Target, the ferric uptake regulation protein from Alphaproteobacteria: MHDLIRQAEALCQRSGMAFTAPRRRVLEILAASETPMKAYDLISKAGEGGQATKPPTVYRALDFLCQLGLVHRIEQDATFVACNHAGHSHPMALFVCNTCLKATEVAYDEVAHILEKAGEVQGFHLTRLVVEGRGQCQECALAA

Starting design, a 67-residue minibinder: REFTVYLPKGFTVADIKAAVEAALRRARREDGREYDELILFFNADPDEPEVELTIDLRQSPALRRRQ

Predicted complex (target, then binder):
């Protein structure tokens, strides 16, 4: 977990981008969370201590962090989670446990290649492919 | 544009491919437009014998501007 902030700093430095205080704070909040968070909850959490962080600042920070692969947006429910595999570039599927709500990253390179090829044959040029799932994780299944 | 398919547990990558291909053909035939974003949602309820696959086809902002 603590390495994610260090990785974000290194990535921003390599890319010539600013790792601003709002960007750092949003990433820190997400990195400390065991479950995905909605933007509204992030805005509320960022405002603890009597100083509200303006919603547009949080949204811009989220866009920045997602663009760099440091945060994943879960399309199904519009929540956000810190990336456990920051710094690598191949696509990751996100699966959320229905019991504990933890998100797991799974590589899906073979599926991605097959689907991109299928799109090309049908005359579609995919620019974005997202794979998400919900079910029960192995830990929760064993504890039942 | 959204399609829902039910797959038996134990489905393969070939089953996913076939479902997506069918969705793409139907969307092109029925909508007459291109899509460049594909989002797959799997919902695996442990009490159900099938997995629900939602296939969501979208247009990026760049593609929308071209059409």
């Amino acid at each position: 977990m603590h390495d994610l902030i260090r990785q974000a700093e290194a990535l921003c430095q390599r890319s010539g981008m600013a790792f601003t205080a709002p960007r750092r704070r949003v990433l820190e909040i997400l990195a400390a969370s065991e479950t995905p968070m909605k933007a509204y909850d992030l805005i509320s959490k960022a405002g603890e201590g009597g100083q509200a962080t303006k919603p547009p600042t949080v949204y811009r920070a989220l866009d920045f962090l997602c663009q760099l692969g440091l945060v994943h947006r879960i399309e199904q429910d519009a929540t956000f989670v810190a990336c456990n595999h920051a710094g690598h570039s191949h696509p990751m599927a996100l699966f959320v446990c229905n019991t504990c709500l933890k998100a797991t990253e799974v590589a899906y390179d073979e599926v991605a290649h097959i689907l991109e090829k299928a799109g090309e044959v049908q005359g579609f040029h995919l620019t974005r492919l997202v794979v998400e799932g919900r079910g029960q994780c192995q830990e929760c299944a064993l504890a039942a | 544009r959204e399609f829902t398919v039910y797959l038996p547990k134990g489905f393969t990558v070939a089953d996913i491919k076939a479902a997506v291909e069918a969705a793409l053909r139907r969307a092109r035939r029925e909508d007459g437009r291109e899509y460049d974003e594909l989002i797959l949602f799997f919902n695996a309820d442990p009490d159900e014998p099938e997995v629900e696959l939602t296939i969501d086809l979208r247009q990026s902002p760049a593609l929308r501007r071209r059409q």

The site combines a target strand, Arg128 to Gly135, with a neighbouring helix carrying Val111, Ile114, Leu115, Ala118 and Gln122. The loop between them includes Phe124, Leu126 and Thr127, and another loop supplies Glu75 and Gln76. The binder's second strand pairs with the target strand through backbone hydrogen bonds, while its first helix lies against the target helix. Every residue numbered 75 or higher below belongs to the target, and all lower numbers to the binder.

All structures and outcomes here are computed, and none has been confirmed by experiment. Each trial is made from and compared with the baseline, the best design up to that point.

## Trial 1

With p.Leu24Phe + p.Ile39Arg, predicted binding is stronger. On the binder helix, Leu24 meets only target Gln122 and Phe124, whereas the larger phenylalanine also reaches Ala118, Gly119 and Leu126. On the strand, Arg39 keeps the Val130 contact and takes over a salt bridge to Glu75 from binder Arg58, though it sits near the positive Arg128. Fuller nonpolar packing and the relocated charge pair could each contribute. Both mutations enter the baseline.

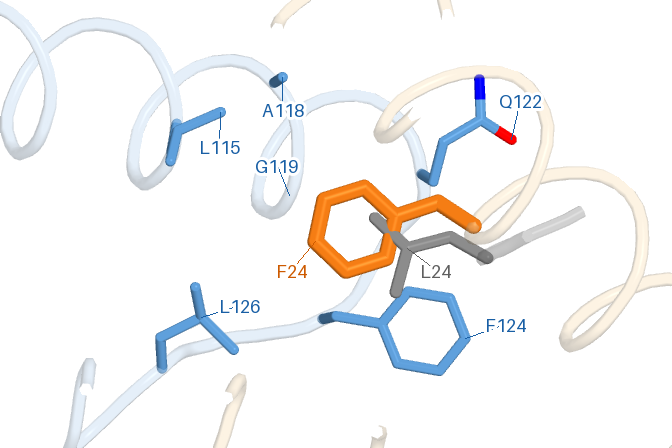
Position 24 in p.Leu24Phe, with the old side chain in gray, the new one in orange, and target residues including Ala118, Gly119, Phe124 and Leu126 in blue. In every panel, a dashed line is a polar contact in that particular model; the text goes by what most predictions agree on, which may be fewer bonds.

## Trial 2

The variant p.Arg33Ile + p.Asn43Gln is a far poorer predicted binder. Binder Arg33, in a loop, only grazes target Phe124, and Asn43, on the strand, only grazes Asn98 and Arg134. The variant cannot be placed reliably on the target, and these faint contacts do not explain why. Neither mutation is kept.

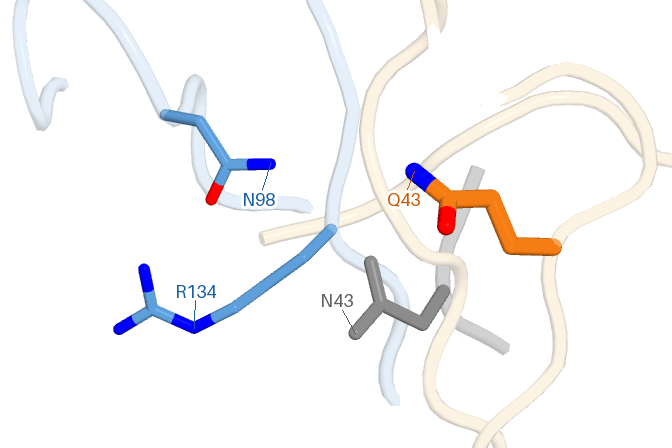
The p.Asn43Gln mutation, overlaid on the baseline's pose, with target Asn98 and Arg134.

## Trial 3

After p.Val13Pro + p.Arg39Ile + p.Phe41Arg, the modelled interaction gets weaker. Proline in the binder helix all but loses valine's contact with target Val111. Ile39 still touches Glu75 and Val130, and the salt bridge passes back to binder Arg58. Phe41 lies across Glu75, Gln76 and Glu132, but arginine retains only Gln76, despite the acidic groups nearby. Reduced packing at 13 or 41 is a plausible cause. The baseline stands.

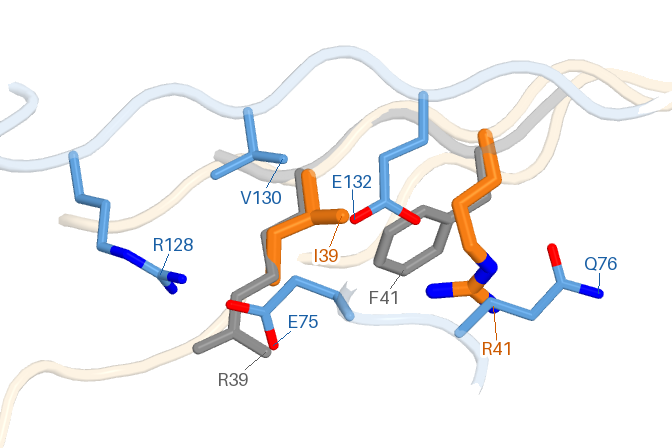
The p.Arg39Ile and p.Phe41Arg mutations with target Glu75, Gln76, Arg128, Val130 and Glu132.

## Trial 4

The pair p.Glu37Pro + p.Phe41Pro comes out far behind in the prediction. No dependable complex emerges. In the baseline, binder Glu37 forms a salt bridge with target Arg128 and Phe41 covers the patch around Gln76. Proline removes those side chains, and it also lacks an amide hydrogen and restricts the backbone, so two prolines probably distort the pairing strand. Both are discarded.

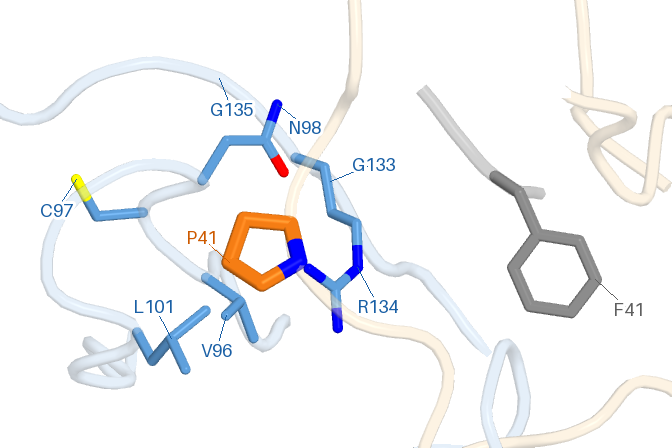
The p.Phe41Pro mutation, overlaid on the baseline's pose, with target residues including Asn98, Gly133, Arg134 and Gly135.

## Trial 5

Predicted binding is essentially unchanged by p.Arg25His + p.Pro46Thr. On the binder helix, histidine rests against target Gln122 as arginine does. In the loop after the strand, threonine makes fuller contact with Gln136 than proline, with no evident benefit. Both positions appear to allow some variety, and the baseline stays.

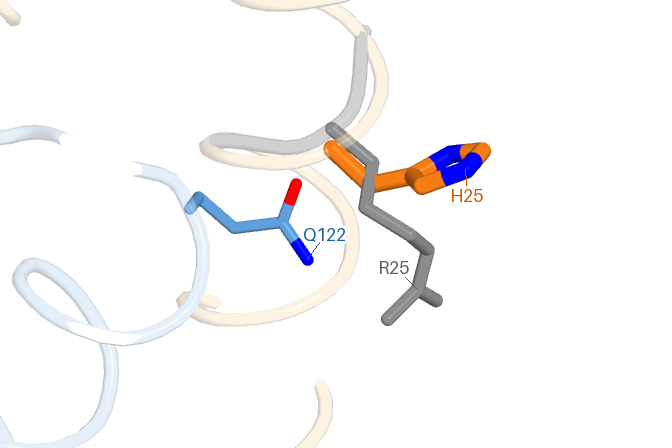
The p.Arg25His mutation with target Gln122.

## Trial 6

The variant p.Glu21Arg + p.Tyr35Arg comes out level in the prediction. Binder helix position 21 still touches target Ala118 after its charge is reversed, and loop position 35 still touches Phe124 without its ring. Arginine's long hydrocarbon stem may supply all that these contacts need. Neither mutation is carried forward.

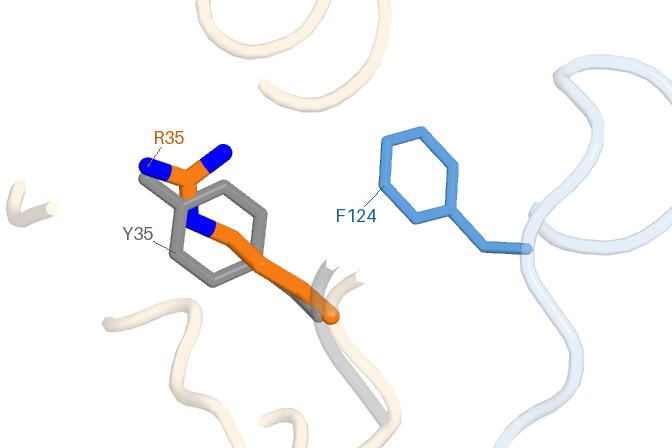
The p.Tyr35Arg mutation with target Phe124.

## Trial 7

With p.Asp36Met + p.Leu38Ala, the modelled interaction stays about the same. Methionine gives up aspartate's side-chain hydrogen bond to target Thr127, and alanine loses Leu115 and Leu129 while keeping Leu126. Both strand positions retain their backbone hydrogen bonds. Binder Leu40 now reaches Leu115, which may offset the smaller side chain at 38, although a few helix contacts are lost. The baseline is retained.

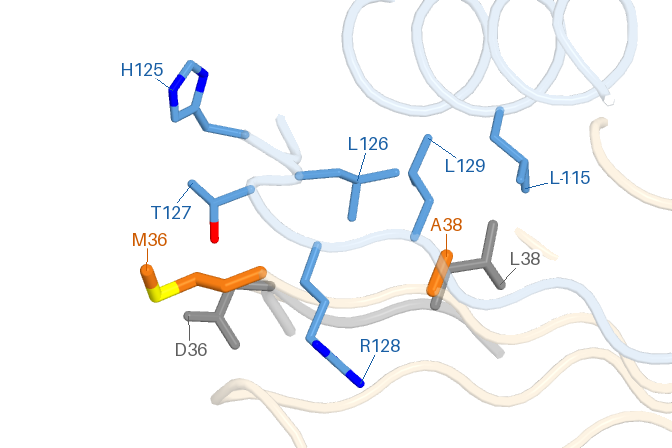
The p.Leu38Ala and p.Asp36Met mutations with target residues including Leu115, Leu126, Thr127 and Leu129.

## Trial 8

Predicted binding is much weaker for p.Lys17Tyr + p.Phe24Tyr + p.Phe42Glu. The variant has no trustworthy placement, so only the old contacts are available: binder Lys17 against target Ile114, Phe24 between the helix and Leu126, and Phe42 against Val131. A hydroxyl at 24 or a charge at 42 could be costly in these largely nonpolar surroundings, but the effects cannot be separated. None is kept.

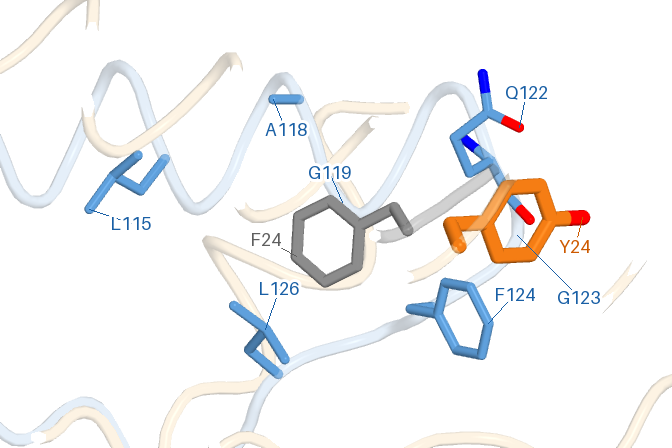
The p.Phe24Tyr mutation, overlaid on the baseline's pose, with target residues including Ala118, Gly119, Phe124 and Leu126.

## Trial 9

The variant p.Lys17Thr + p.Glu21Ile + p.Glu37Ile is neither a better nor a poorer predicted binder. On the binder helix, Thr17 keeps target Ile114, and Ile21 adds Gln122 to its Ala118 contact. On the strand, Ile37 loses the salt bridge but still lies against Arg128, while binder Arg39 is no longer close to that positive charge. The bridge seems dispensable in this combination. The baseline does not change.

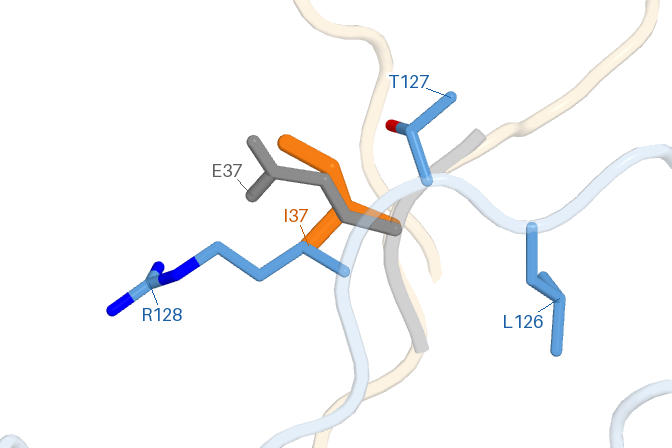
The p.Glu37Ile mutation with target Leu126, Thr127 and Arg128.

## Trial 10

With p.Phe24Val + p.Phe42Asn, the modelled interaction gets much weaker. Valine reaches only target Gln122 and Phe124, giving up Ala118, Gly119 and Leu126. Asn42 keeps the backbone hydrogen bonds to Glu132 and Arg134 but loses Val131. Nearby, binder Arg28 loses its contact with Phe124, and Leu38 with Leu126. An underfilled space at 24 is a likely contributor, and the polar residue at 42 may be another. Both are dropped.

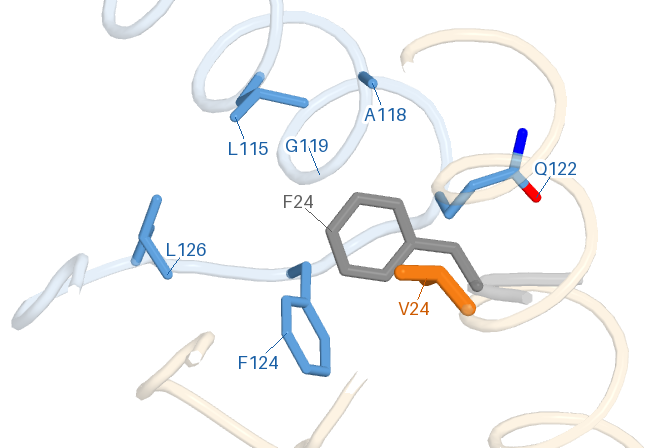
The p.Phe24Val mutation with target Leu115, Ala118, Gly119, Gln122, Phe124 and Leu126.

## Trial 11

The combination p.Arg25Leu + p.Arg28Lys + p.Ser60Thr comes out ahead in the prediction. On the binder helix, Leu25 touches target Gln122 more lightly than arginine, and Lys28 keeps Phe124 but loses a hydrogen bond to the Gln122 backbone. Loop residue Thr60 brushes Thr127 and Arg128, where serine has no consistent contact. These small shifts do not account for the gain. All three mutations join the baseline.

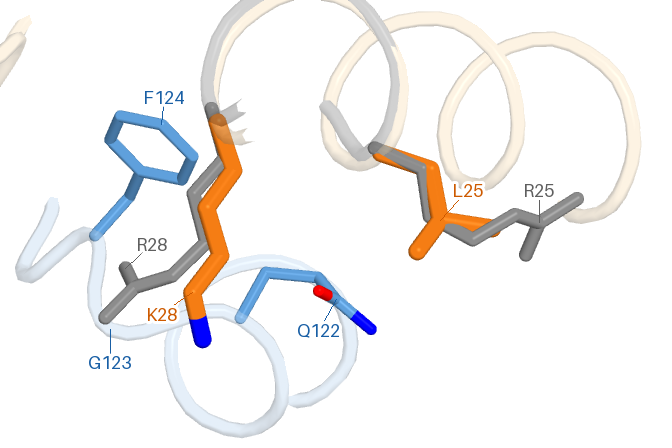
The p.Arg28Lys and p.Arg25Leu mutations with target Gln122, Gly123 and Phe124.

## Trial 12

The variant p.Glu37Asp + p.Arg39Tyr + p.Ala44Leu is a poorer predicted binder. The shorter Asp37 trades its salt bridge with target Arg128 for a hydrogen bond to Thr127, while binder Asp36 loses its own side-chain bond there. Tyr39 gains a hydrogen bond to Arg128 but cannot form the salt bridge with Glu75. Leu44 keeps alanine's backbone pairing with Arg134. Losing both charge pairs together may outweigh the new hydrogen bonds. The baseline holds.

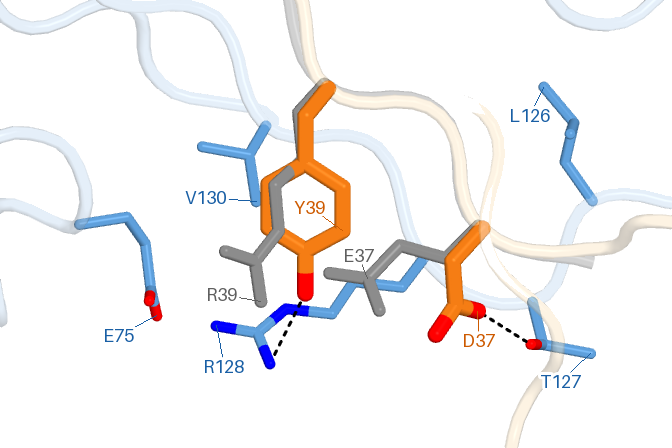
The p.Arg39Tyr and p.Glu37Asp mutations with target residues including Glu75, Thr127, Arg128 and Val130.

## Trial 13

For p.Lys28Arg + p.Phe41Arg + p.Thr60Ser, predicted binding is far weaker. Binder Arg28 hydrogen-bonds to the backbone of target Gln122 and Gly123, and Ser60 only skims Thr127. Arg41 loses Glu75 and Gln76 and hardly reaches Glu132. Positions 28 and 60 merely return to earlier residues, so the lost ring at 41 is the main suspect, in keeping with trial 3, although it is never tested alone. Nothing is carried forward.

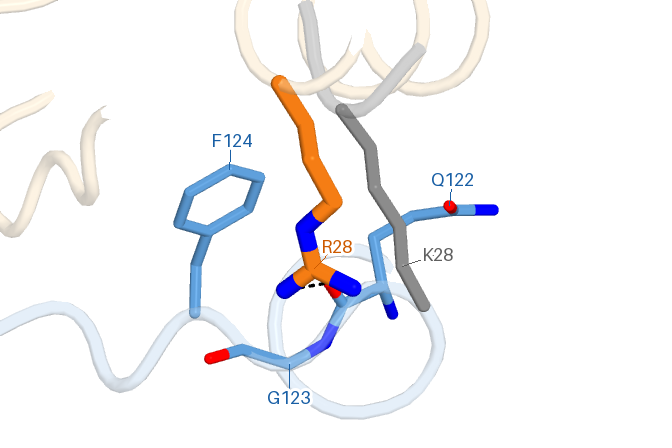
The p.Lys28Arg mutation with target Gln122, Gly123 and Phe124.

## Trial 14

The pair p.Leu40Ile + p.Pro46Tyr comes out behind in the prediction. Binder strand position 40 keeps its backbone bonds to target Val130 and Glu132, but its side chain shifts from Val131 to Leu115. Tyr46 makes fuller contact with Gln136, and binder Val13 loses Val111. Isoleucine branches closer to the backbone and may fit less well here, though tyrosine could share the blame. Neither is kept.

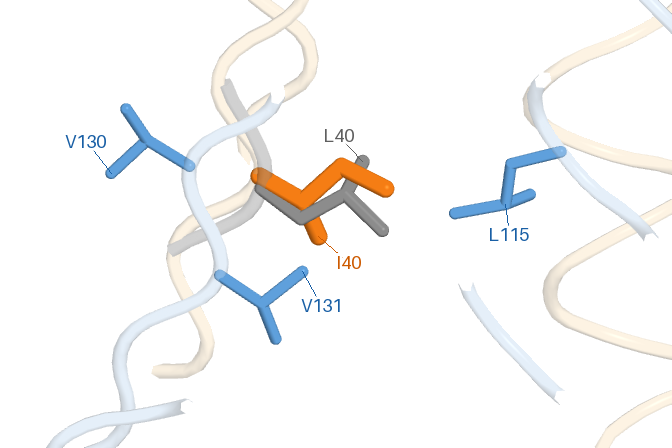
The p.Leu40Ile mutation with target Leu115, Val130 and Val131.

## Trial 15

With p.Arg1Met + p.Phe42Ile, the modelled interaction gets stronger. Binder position 1 has no lasting contact with the target in either form. Ile42 keeps the backbone bonds to Glu132 and Arg134 but loses the Val131 contact, so the contacts offer no explanation. Isoleucine favors strand conformations and might steady the pairing while remaining nonpolar, unlike the glutamate and asparagine tried earlier. Both mutations enter the baseline.

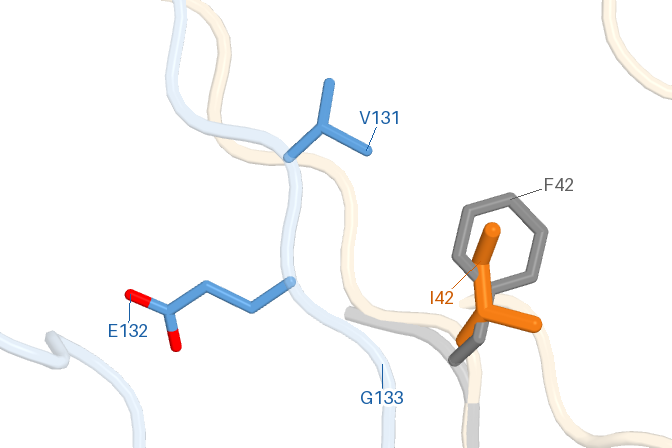
The p.Phe42Ile mutation with target Val131, Glu132 and Gly133.

## Trial 16

The variant p.Phe24His + p.Glu37Ala + p.Leu38Ala is a much poorer predicted binder. Its position on the target is too uncertain to give contacts. In the baseline, binder Phe24 and Leu38 both meet target Leu126, and Glu37 pairs with Arg128. Ala38 is tolerated in trial 7 with Phe24 present, so adding a smaller, polar ring at 24 and trimming 37 may remove too much packing. All three are discarded.

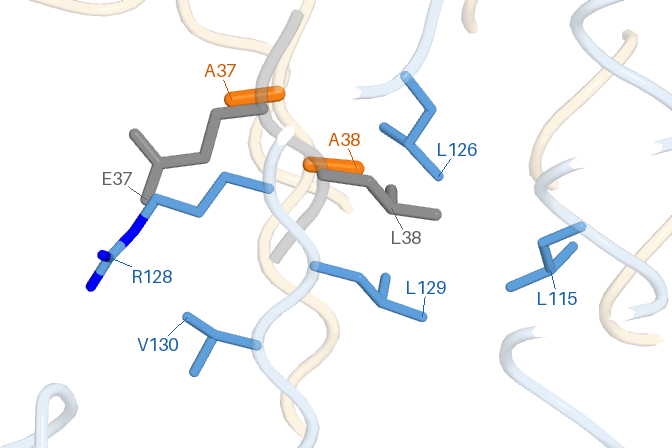
The p.Leu38Ala and p.Glu37Ala mutations, overlaid on the baseline's pose, with target residues including Leu115, Leu126, Arg128 and Leu129.

## Trial 17

Predicted binding weakens with p.Glu37Ala + p.Leu40Met. Binder Met40 preserves leucine's backbone bonds and its contact with target Val131. Ala37 loses the salt bridge and only brushes Leu126 and Arg128. Neighbouring contacts fade too: Asp36 with Thr127, Leu38 with Leu115, and the packing of Arg39 against Glu75. Since isoleucine is tolerated at 37, lost bulk may matter more than lost charge, though methionine could also contribute. The baseline remains.

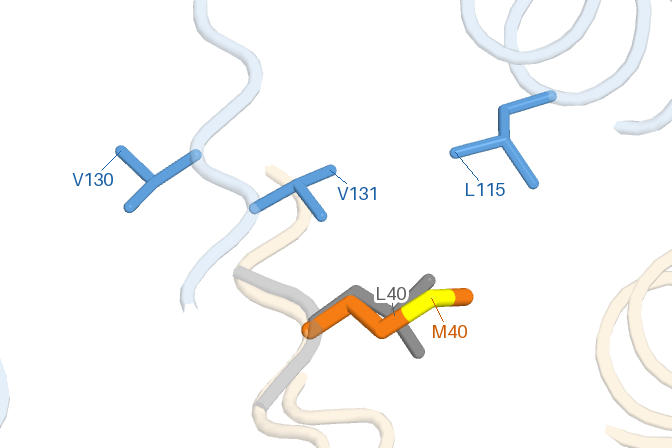
The p.Leu40Met mutation with target Leu115, Val130 and Val131.

## The final design

The best design is the baseline from trial 15, a far better predicted binder than the start, with a confidently modelled interface. It carries p.Arg1Met + p.Leu24Phe + p.Arg25Leu + p.Arg28Lys + p.Ile39Arg + p.Phe42Ile + p.Ser60Thr.

Final sequence: MEFTVYLPKGFTVADIKAAVEAAFLRAKREDGREYDELRLFINADPDEPEVELTIDLRQTPALRRRQ

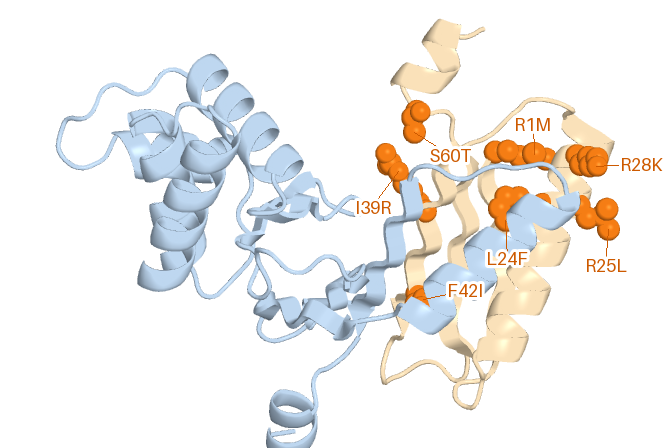
The whole final complex, with the target in pale blue, the binder in pale orange, and side chains that differ from the start as orange spheres.

## What the predictions favor

Every trial combines mutations, so preferences at single positions are inferences. The predictions favor a regular binder strand, with the backbones of positions 36, 38, 40, 42 and 44 paired to target Thr127 through Arg134. Beside it, they favor phenylalanine at binder helix position 24, filling the space lined by Ala118, Gly119, Gln122, Phe124 and Leu126.

Along the strand, they favor enough bulk at 37 to lie against Arg128 (glutamate or isoleucine), arginine at 39 facing Glu75, and leucine at 40 against Val131. Position 41 does best with phenylalanine across Glu75, Gln76 and Glu132, and 42 with a nonpolar residue such as isoleucine. Binder positions 21, 25, 35 and 36 accept varied side chains.

The mutations to avoid, on this evidence, are prolines in the pairing strand, smaller or more polar residues at 24, alanine or aspartate at 37, arginine at 41, and polar or charged residues at 42.